The target was an ECF-subfamily RNA polymerase sigma-70 factor from Acholeplasmataceae.

Target sequence: MYPIINDYELIYLVQSYQDELSLEYLVGKYERLIWKYIHLLDIPKREQEDYYQEGIMLLHKAVVYFDENKNKTFTRYFELILKRKFFKLKNRLPEYRLQEETHFLKHAAYHEDYEEFEEIDLKNPMEKIIYEAYFKERKKITQIACETNYTKKQIYNTIYRIKEKYKAVL

Starting minibinder sequence: SSSSSEKKRKFLRKMLKYLIKAVEEGIDFFYISLDVLALFTLAKNYGIFLDDNFQDEWDEFEDNPEKQKEFLKRLLKKLE

A model of the two together, with the target as the first chain:
Amino acid sequence: MYPIINDYELIYLVQSYQDELSLEYLVGKYERLIWKYIHLLDIPKREQEDYYQEGIMLLHKAVVYFDENKNKTFTRYFELILKRKFFKLKNRLPEYRLQEETHFLKHAAYHEDYEEFEEIDLKNPMEKIIYEAYFKERKKITQIACETNYTKKQIYNTIYRIKEKYKAVL
Amino acid sequence: SSSSSEKKRKFLRKMLKYLIKAVEEGIDFFYISLDVLALFTLAKNYGIFLDDNFQDEWDEFEDNPEKQKEFLKRLLKKLE
């Protein structure tokens, strides 16, 4: 998770109170991400404004449907749905019907969970080993216990301490 | 000056404090720059002038977190 907690607060204010400052900030912040993907996908210059407008429309919908309880950052959520939208536009694939789009936006899969700030203080070798195995490699605790000399209890407690360090950074 | 203007300044100060913390924590320059550029746009729209060359100056600091932090602190002072 990113240390910039303002996305969650800003989205909550937009969703619950239609806060204009929060929405204006989010639009300004994410329009550059839209341009990043327009350029990465080599969209022809004459089509770029159409893609930008589609991206802006999608951003407004994304702010409405974002659900932080799914353990996603808004940045990664929006990147996922934006890339899929632009892929469909570039390959001229059929768009979702309205009901299907709403369902997709509410339930968009989150295929990779990046720990984008890797700057938490992992002082001891046990924390580093367990961090790599559990959070980056996605190994089960039983597998980690088999591959290391650590007990399941040590692994659970270490995972808990690492999660507390992430919460403190947020 | 209205309470609306004070609310806008307070909002921008809050965002700047978050950004200074993000620089201190080593967050990627690309993602910090999203927020910096949003702040510039919003301040300009509010009639709260940050120096016109601040955006160009920011891009020069990509490899220098200390200058990034000093730059953001200068902006924060302008909003006090």
């Amino acid at each position: 998770m990113y240390p910039i907690i303002n996305d969650y607060e800003l989205i909550y204010l937009v969703q619950s109170y239609q806060d204009e400052l929060s929405l204006e900030y989010l639009v300004g912040k994410y329009e550059r991400l839209i341009w990043k993907y327009i350029h990465l996908l080599d969209i022809p210059k004459r089509e770029q404004e159409d893609y930008y407008q589609e991206g802006i429309m999608l951003l407004h919908k994304a702010v409405v449907y974002f659900d932080e309880n799914k353990n996603k950052t808004f940045t990664r959520y929006f990147e996922l749905i934006l890339k899929r939208k632009f892929f469909k536009l570039k390959n001229r694939l059929p768009e979702y019907r309205l009901q299907e789009e709403t369902h997709f936006l509410k339930h968009a899969a989150y295929h990779e969970d990046y720990e984008e700030f890797e700057e938490i203080d992992l002082k001891n070798p046990m924390e580093k080993i367990i961090y790599e195995a559990y959070f980056k490699e996605r190994k089960k605790i039983t597998q980690i216990a088999c591959e290391t000399n650590y007990t399941k209890k040590q692994i659970y407690n270490t995972i808990y301490r690492i999660k507390e360090k992430y919460k403190a950074v947020l | 000056s209205s309470s609306s203007s004070e609310k806008k300044r307070k909002f921008l100060r809050k965002m700047l404090k978050y950004l200074i913390k993000a620089v201190e924590e080593g967050i990627d320059f690309f993602y910090i720059s999203l927020d910096v550029l949003a702040l510039f746009t919003l301040a300009k729209n509010y009639g709260i002038f940050l120096d016109d060359n601040f955006q160009d100056e920011w891009d020069e600091f990509e490899d220098n977190p200390e200058k990034q932090k000093e730059f953001l602190k200068r902006l924060l002072k302008k909003l006090e």

All structures and outcomes described here were predicted by computation, and none was measured experimentally.

Relative to the starting sequence, K14A made the predicted interaction neither stronger nor weaker. K14, on the binder's first helix, had formed a salt bridge with target E9, whereas alanine made no lasting contact. The ion pair probably contributed little, as is common when water competes for both charges. The parent sequence kept its lysine.

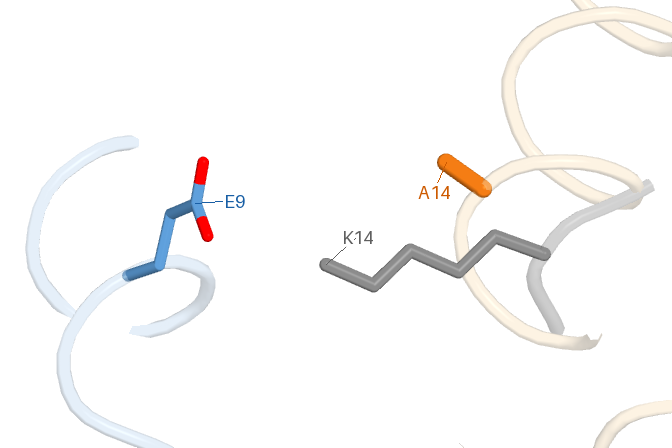
K14A is shown beside target E9, with the old side chain in gray, the new one in orange and the target in blue. The close-ups each come from a single predicted structure, whose polar contacts are dashed; the text counts only contacts that most of the models share.

F11N + K14M + M15F + A22E, all on helix 1, seemed to hurt predicted binding badly and were dropped. Binder F11 had rested against target L10, L21, S22 and Y25, M15 against target L10 and Y25, and A22 against target I4. The new design could not be placed reliably. Putting polar groups on this largely hydrophobic face was a plausible cause, though no single mutation could be blamed.

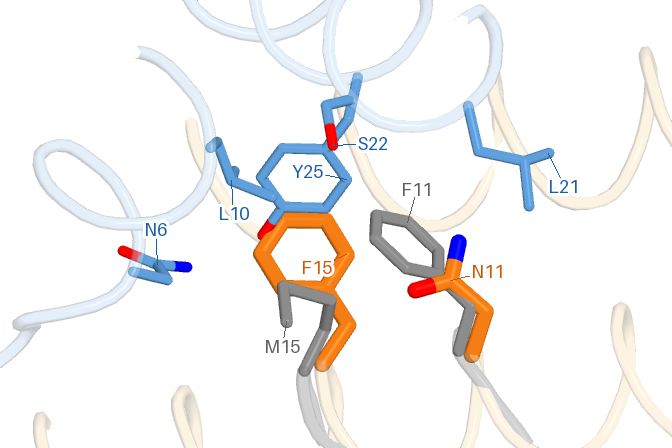
F11N and M15F are overlaid on the parent pose, near target N6, L10, L21, S22 and Y25.

Computationally, the binder carrying F11L + D35N bound less well than the parent sequence, which was retained. D35, on helix 2, had hydrogen-bonded to target N6 and Y25 and paired with target K29. With no dependable model of the new complex, the loss of that charge could not be separated from the loss of the ring at binder position 11.

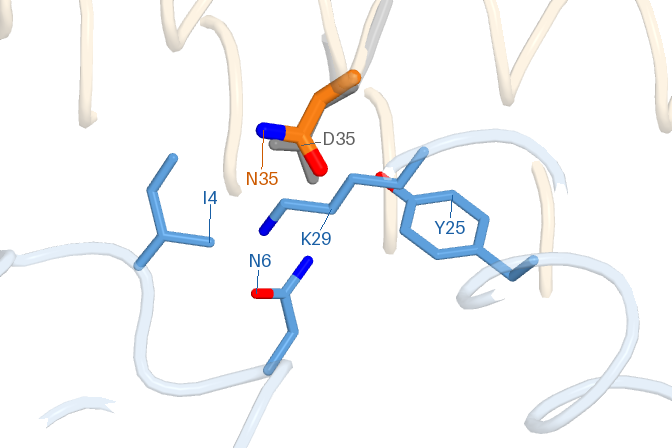
D35N is overlaid on the parent pose, among target I4, N6, Y25 and K29.

K8V strengthened the predicted interaction and entered the parent sequence. The lysine on helix 1 had only grazed target L21, while valine packed against it, a natural pairing of aliphatic side chains. The binder also shifted: its D35 backbone gained a hydrogen bond to target Y25, its A38 left target G28, and its L42 left target Y25. The benefit may have come from the local packing, the repositioning or both.

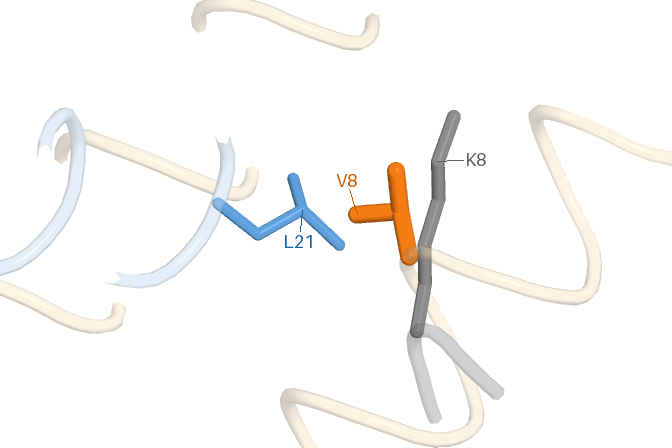
K8V is shown next to target L21.

M15I seemed not to matter for predicted binding and was not kept. Methionine had reached from helix 1 to target L10 and Y25, while the shorter, branched isoleucine met only Y25. The extra reach to L10 was apparently dispensable.

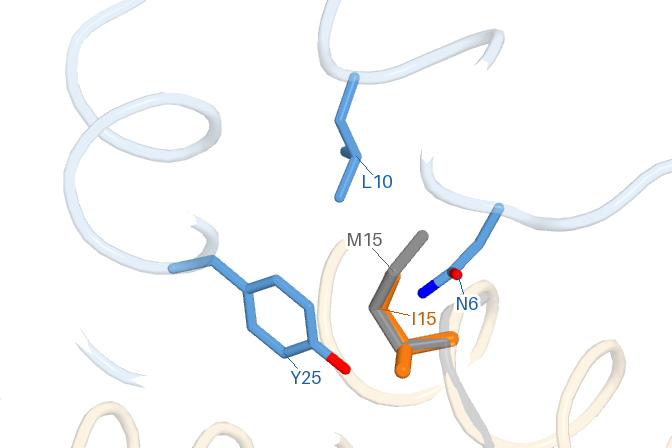
M15I is shown with target N6, L10 and Y25, the parent binder superimposed on the new pose.

The design with D35N alone was computed to bind less favorably than the parent sequence. Asparagine preserved the side-chain hydrogen bond and packing with target Y25, but lost the backbone hydrogen bond to it, along with the salt bridge and packing with target K29. Since the two side chains are nearly the same size, charge was the likely difference, and aspartate stayed. This mutation could also have accounted for the decline with F11L + D35N.

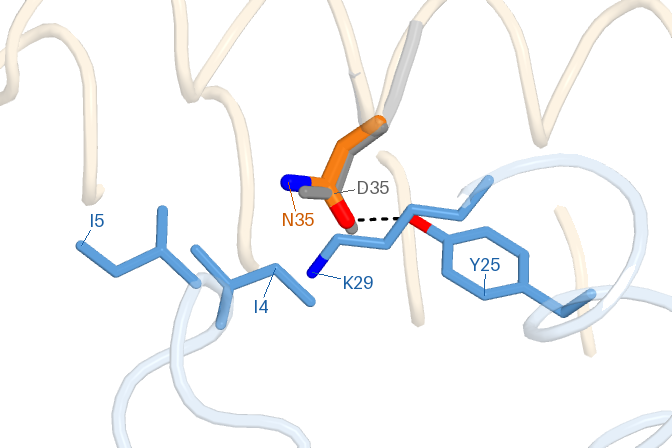
D35N is shown with target I4, I5, Y25 and K29, the parent binder superimposed on the new pose.

E25A left the modelled interaction about as strong as before. Neither glutamate nor alanine at this helix 1 position engaged the target consistently, so there was presumably little to gain or lose. The parent sequence was unchanged.

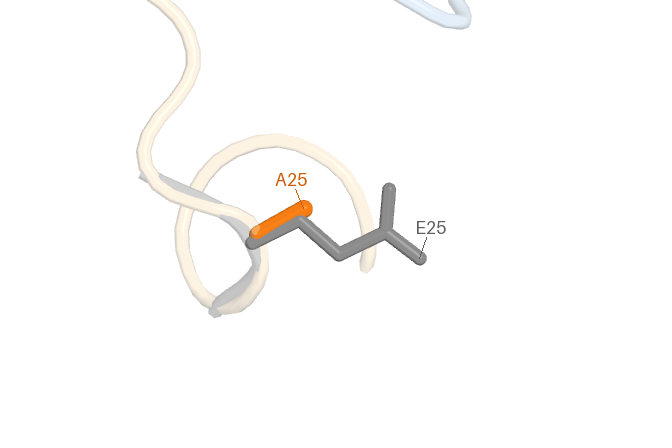
E25A is shown with the parent binder superimposed on the new pose and no target residue near enough to draw.

Y18Q + A22I appeared to help predicted binding greatly, and both helix 1 mutations were carried forward. Glutamine hydrogen-bonded to target E9 as tyrosine had, and isoleucine lay against target I5 as alanine had. Elsewhere, binder Y31 picked up target E79. Isoleucine may have buried more hydrophobic surface, but such similar contacts did not explain so large a gain, and neither mutation was tested alone.

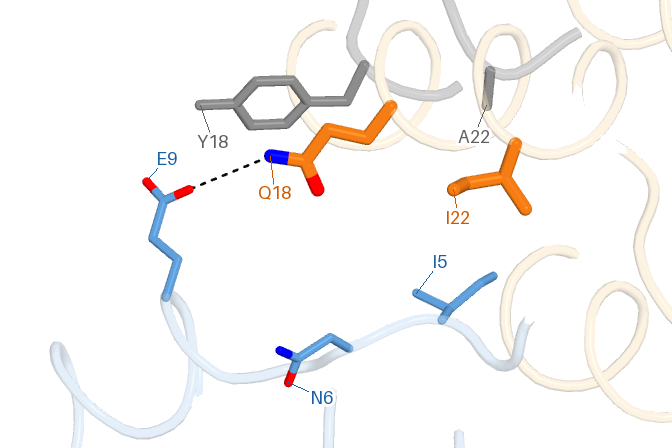
Y18Q and A22I are shown with target I5, N6 and E9.

In the calculations, the Y46R binder bound comparably to the parent sequence, which kept its tyrosine. On helix 2, that tyrosine had packed against target L21 and E24 and hydrogen-bonded to E24. Arginine offered a salt bridge to E24 instead, apparently an even trade. Binder Y31 also let go of target E79, and the binder's D35 backbone lost its bond to target Y25, suggesting that neither contact was essential.

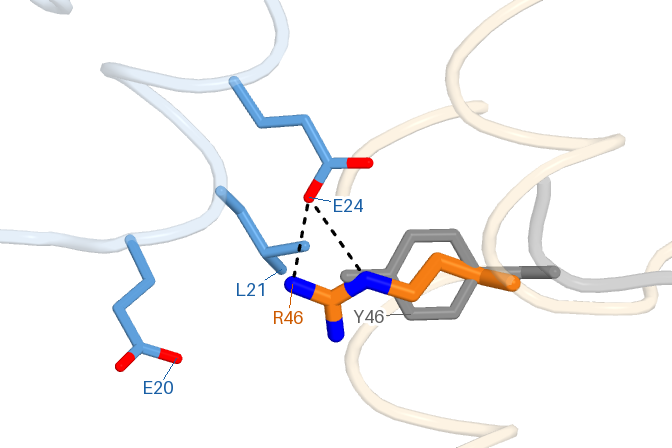
Y46R is shown with target E20, L21 and E24.

Relative to the parent sequence, F11S + G26W made the predicted interaction much weaker and was discarded. No trustworthy pose emerged. A small, polar serine would poorly replace binder F11 against target L10, L21, S22 and Y25. G26, in the loop between the binder's first two helices, had only brushed target P3, and tryptophan might have distorted that turn. Either mutation could have been responsible.

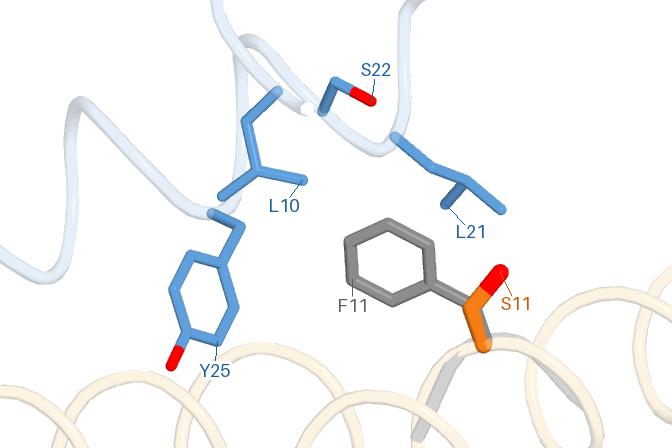
F11S is overlaid on the parent pose, facing target L10, L21, S22 and Y25.

D28N + L34F + L37N + L42I seemed very damaging to modelled binding, and the design was set aside. Along binder helix 2, L34 had contacted target K29 and R32, L37 had met target R32, and L42 had met target E24. The binder's loop residue D28 had scarcely reached target Y2. Reshaping so much of the helix face may have spoiled the fit, but the new placement was too uncertain to show where.

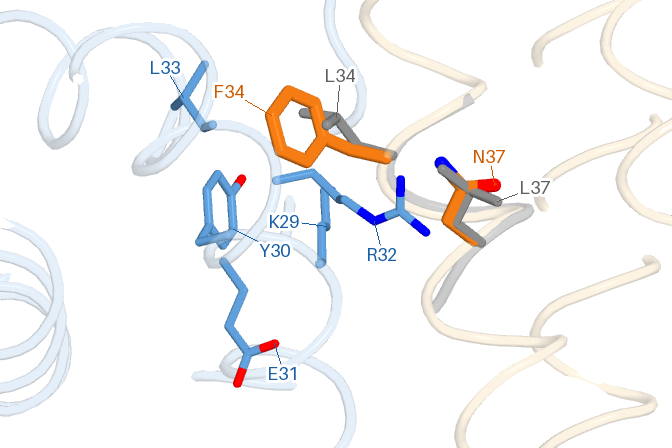
L34F and L37N are overlaid on the parent pose, along target K29, Y30, E31, R32 and L33.

Computationally, the binder carrying L34M bound more favorably, and it became the parent sequence. Leucine had lain against target K29 and R32. Methionine kept K29 and reached target Y30 and L33, while binder F30 took up the contact with R32 and binder Y31 lost target E79. A flexible, unbranched side chain probably reached this hydrophobic patch more easily than leucine, and perhaps more easily than the rigid phenylalanine tried before.

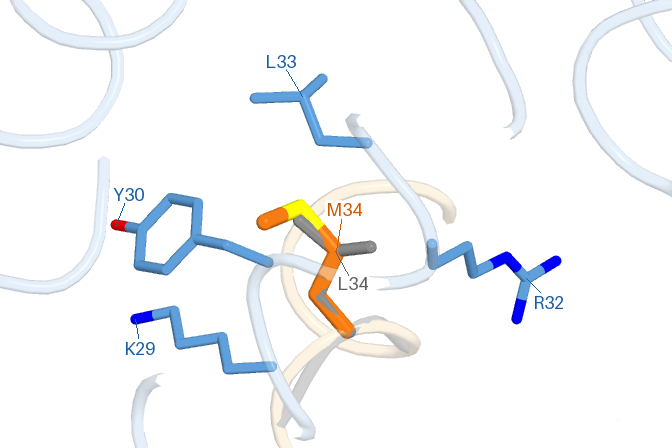
L34M is shown with target K29, Y30, R32 and L33, the parent binder superimposed on the new pose.

F11L + D28E + L37N + T41K made the predicted interaction stronger, and all four were adopted. Binder N37 kept leucine's contact with target R32 and added hydrogen bonds to target E31 and the backbone of target G28. Binder K41 formed a salt bridge with the same E31, and binder E28 reached target Y2, where T41 and D28 had made no stable contact. Binder L11 retained only target L21 from the patch that phenylalanine had covered. Binder L19, L42 and N45 also gained contacts with target I5, L21 and E24, respectively.

The polar network around target E31 was an attractive explanation, although no design isolated it. F11L and L37N had both appeared in poorer designs, a reminder that a combination says little about each of its members.

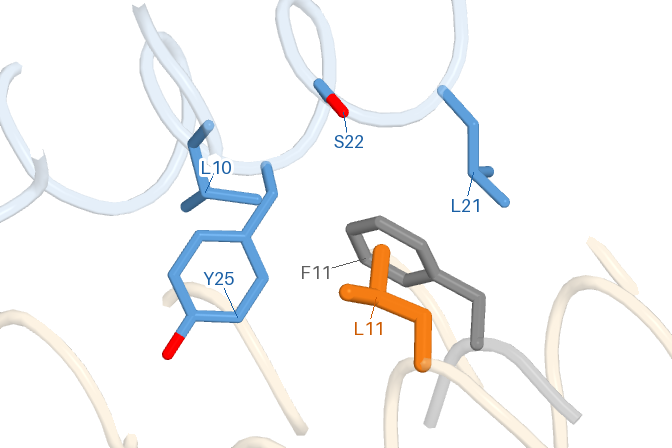
F11L is shown with target L10, L21, S22 and Y25.

E28D + A38V appeared to hurt predicted binding severely, leaving no well-defined complex, and was not adopted. Binder A38 had sat against target Y25, G28 and K29. A glycine lets a neighboring helix approach closely, so valine may have been too bulky opposite G28. Shortening binder E28 might have cost the contact with target Y2, but earlier parent sequences had tolerated aspartate there, making valine the likelier cause.

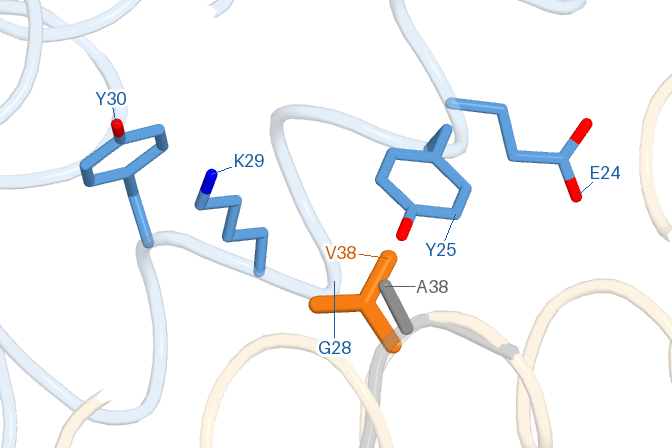
A38V is overlaid on the parent pose, opposite target E24, Y25, G28, K29 and Y30.

The K41N + L42Y design was computed to bind far less favorably than the parent sequence and was rejected. Asparagine gave up the salt bridge to target E31, while tyrosine added target Y25 to leucine's partners, L21 and E24. Binder L11 lost target L21, binder I27 lost target I5, and binder N37 lost its bond to target G28, although the binder's D35 backbone regained target Y25. These scattered changes suggested that the binder had been nudged out of its seat.

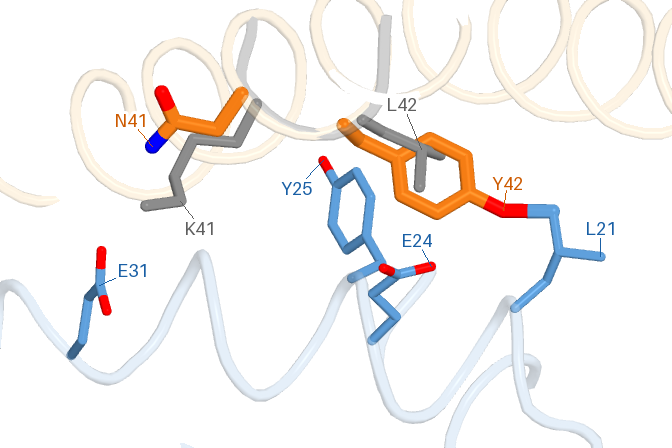
K41N and L42Y are shown with target L21, E24, Y25 and E31, the parent binder superimposed on the new pose.

G26M made the predicted interaction much weaker, so glycine stayed. It had made only glancing contact with target Y2 and P3, and the mutant had no reliable placement, so contacts did not explain the loss. Glycine can adopt backbone angles that other residues resist, and the binder's loop may have needed them. That would also fit the result for the design containing G26W.

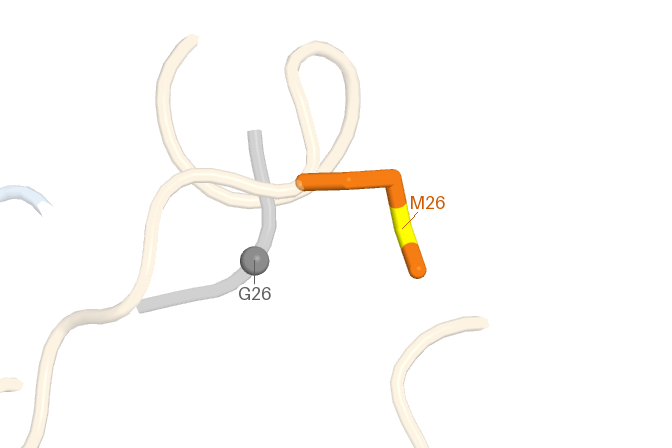
G26M is overlaid on the parent pose, with no target residue near enough to draw.

S33G + L42F seemed to hurt modelled binding greatly and was not carried forward. Binder position 33 only skimmed target R32 with either residue. Phenylalanine, like tyrosine, touched target L21, E24 and Y25, and binder I27 again lost target I5. Glycine could have destabilized helix 2, or the ring could have fitted poorly between the binder and target helices.

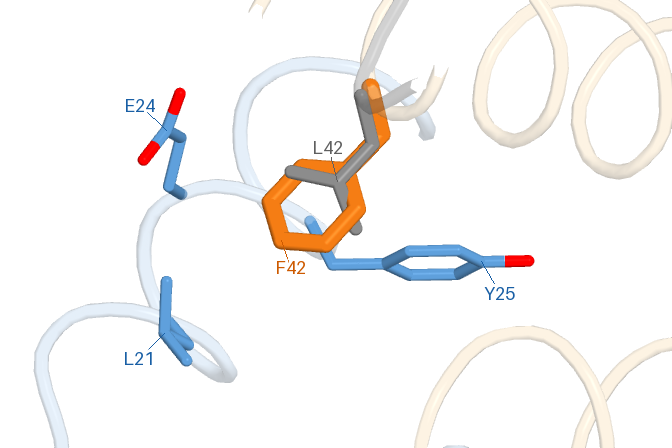
L42F is shown with target L21, E24 and Y25, the parent binder superimposed on the new pose.

Computationally, the binder carrying L42Y alone bound far less well than the parent sequence, which kept leucine. Tyrosine retained target L21 and E24, added target Y25 and even hydrogen-bonded to the L21 backbone. However, binder M15 lost target L10, while binder N45 lost its hydrogen bond to target E24 and binder Y46 its packing there. The ring apparently gained contacts at the expense of the wider interface, which could also explain both earlier designs with an aromatic residue at this position.

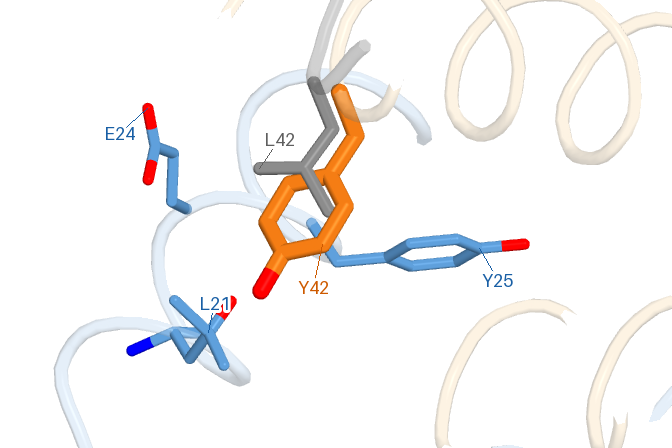
L42Y is shown with target L21, E24 and Y25.

The best design overall carried K8V + F11L + Y18Q + A22I + D28E + L34M + L37N + T41K. It was predicted to bind far better than the starting sequence, with a confidently modelled interface.

Final sequence: SSSSSEKVRKLLRKMLKQLIKIVEEGIEFFYISMDVNALFKLAKNYGIFLDDNFQDEWDEFEDNPEKQKEFLKRLLKKLE

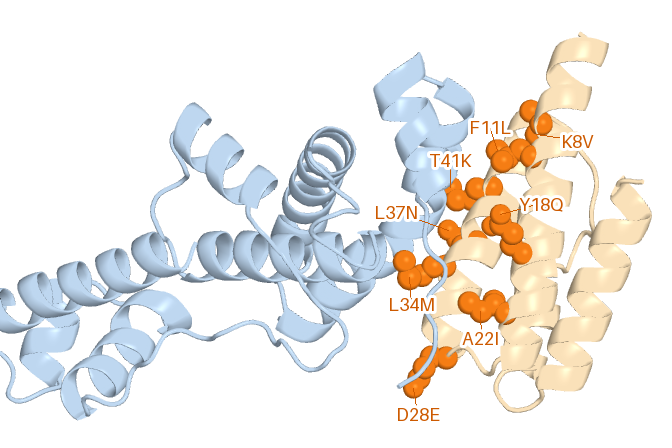
The final complex is shown with the target in pale blue, the binder in pale orange and the side chains that differ from the start as orange spheres.

Taken together, the predictions favored a largely aliphatic face on binder helix 1. V8 and L11 covered target L21, M15 met target L10 and Y25, and L19 and I22 lay against the target's N-terminal loop around I5. Valine at position 8 helped by itself, whereas I22 was favored together with Q18. Position 11 accommodated phenylalanine or leucine, and designs with a small polar residue there fared badly, though always alongside other mutations.

On binder helix 2, the models favored a flexible hydrophobic methionine at 34 against target Y30 and L33, and a negative charge at 35 opposite target K29. As part of a combination, they also favored a hydrogen-bonding asparagine at 37 and a positive lysine at 41 near target E31. Small size seemed to suit position 38, opposite target G28, and leucine suited position 42, against target L21 and E24. Binder positions 14, 15, 25 and 46 tolerated the single mutations tried.

The predictions argued against neutralizing binder D35, replacing the loop glycine at 26, placing an aromatic ring at 42 and, less certainly, enlarging A38. An added contact was not enough to improve predicted binding when it came with a poorer fit elsewhere.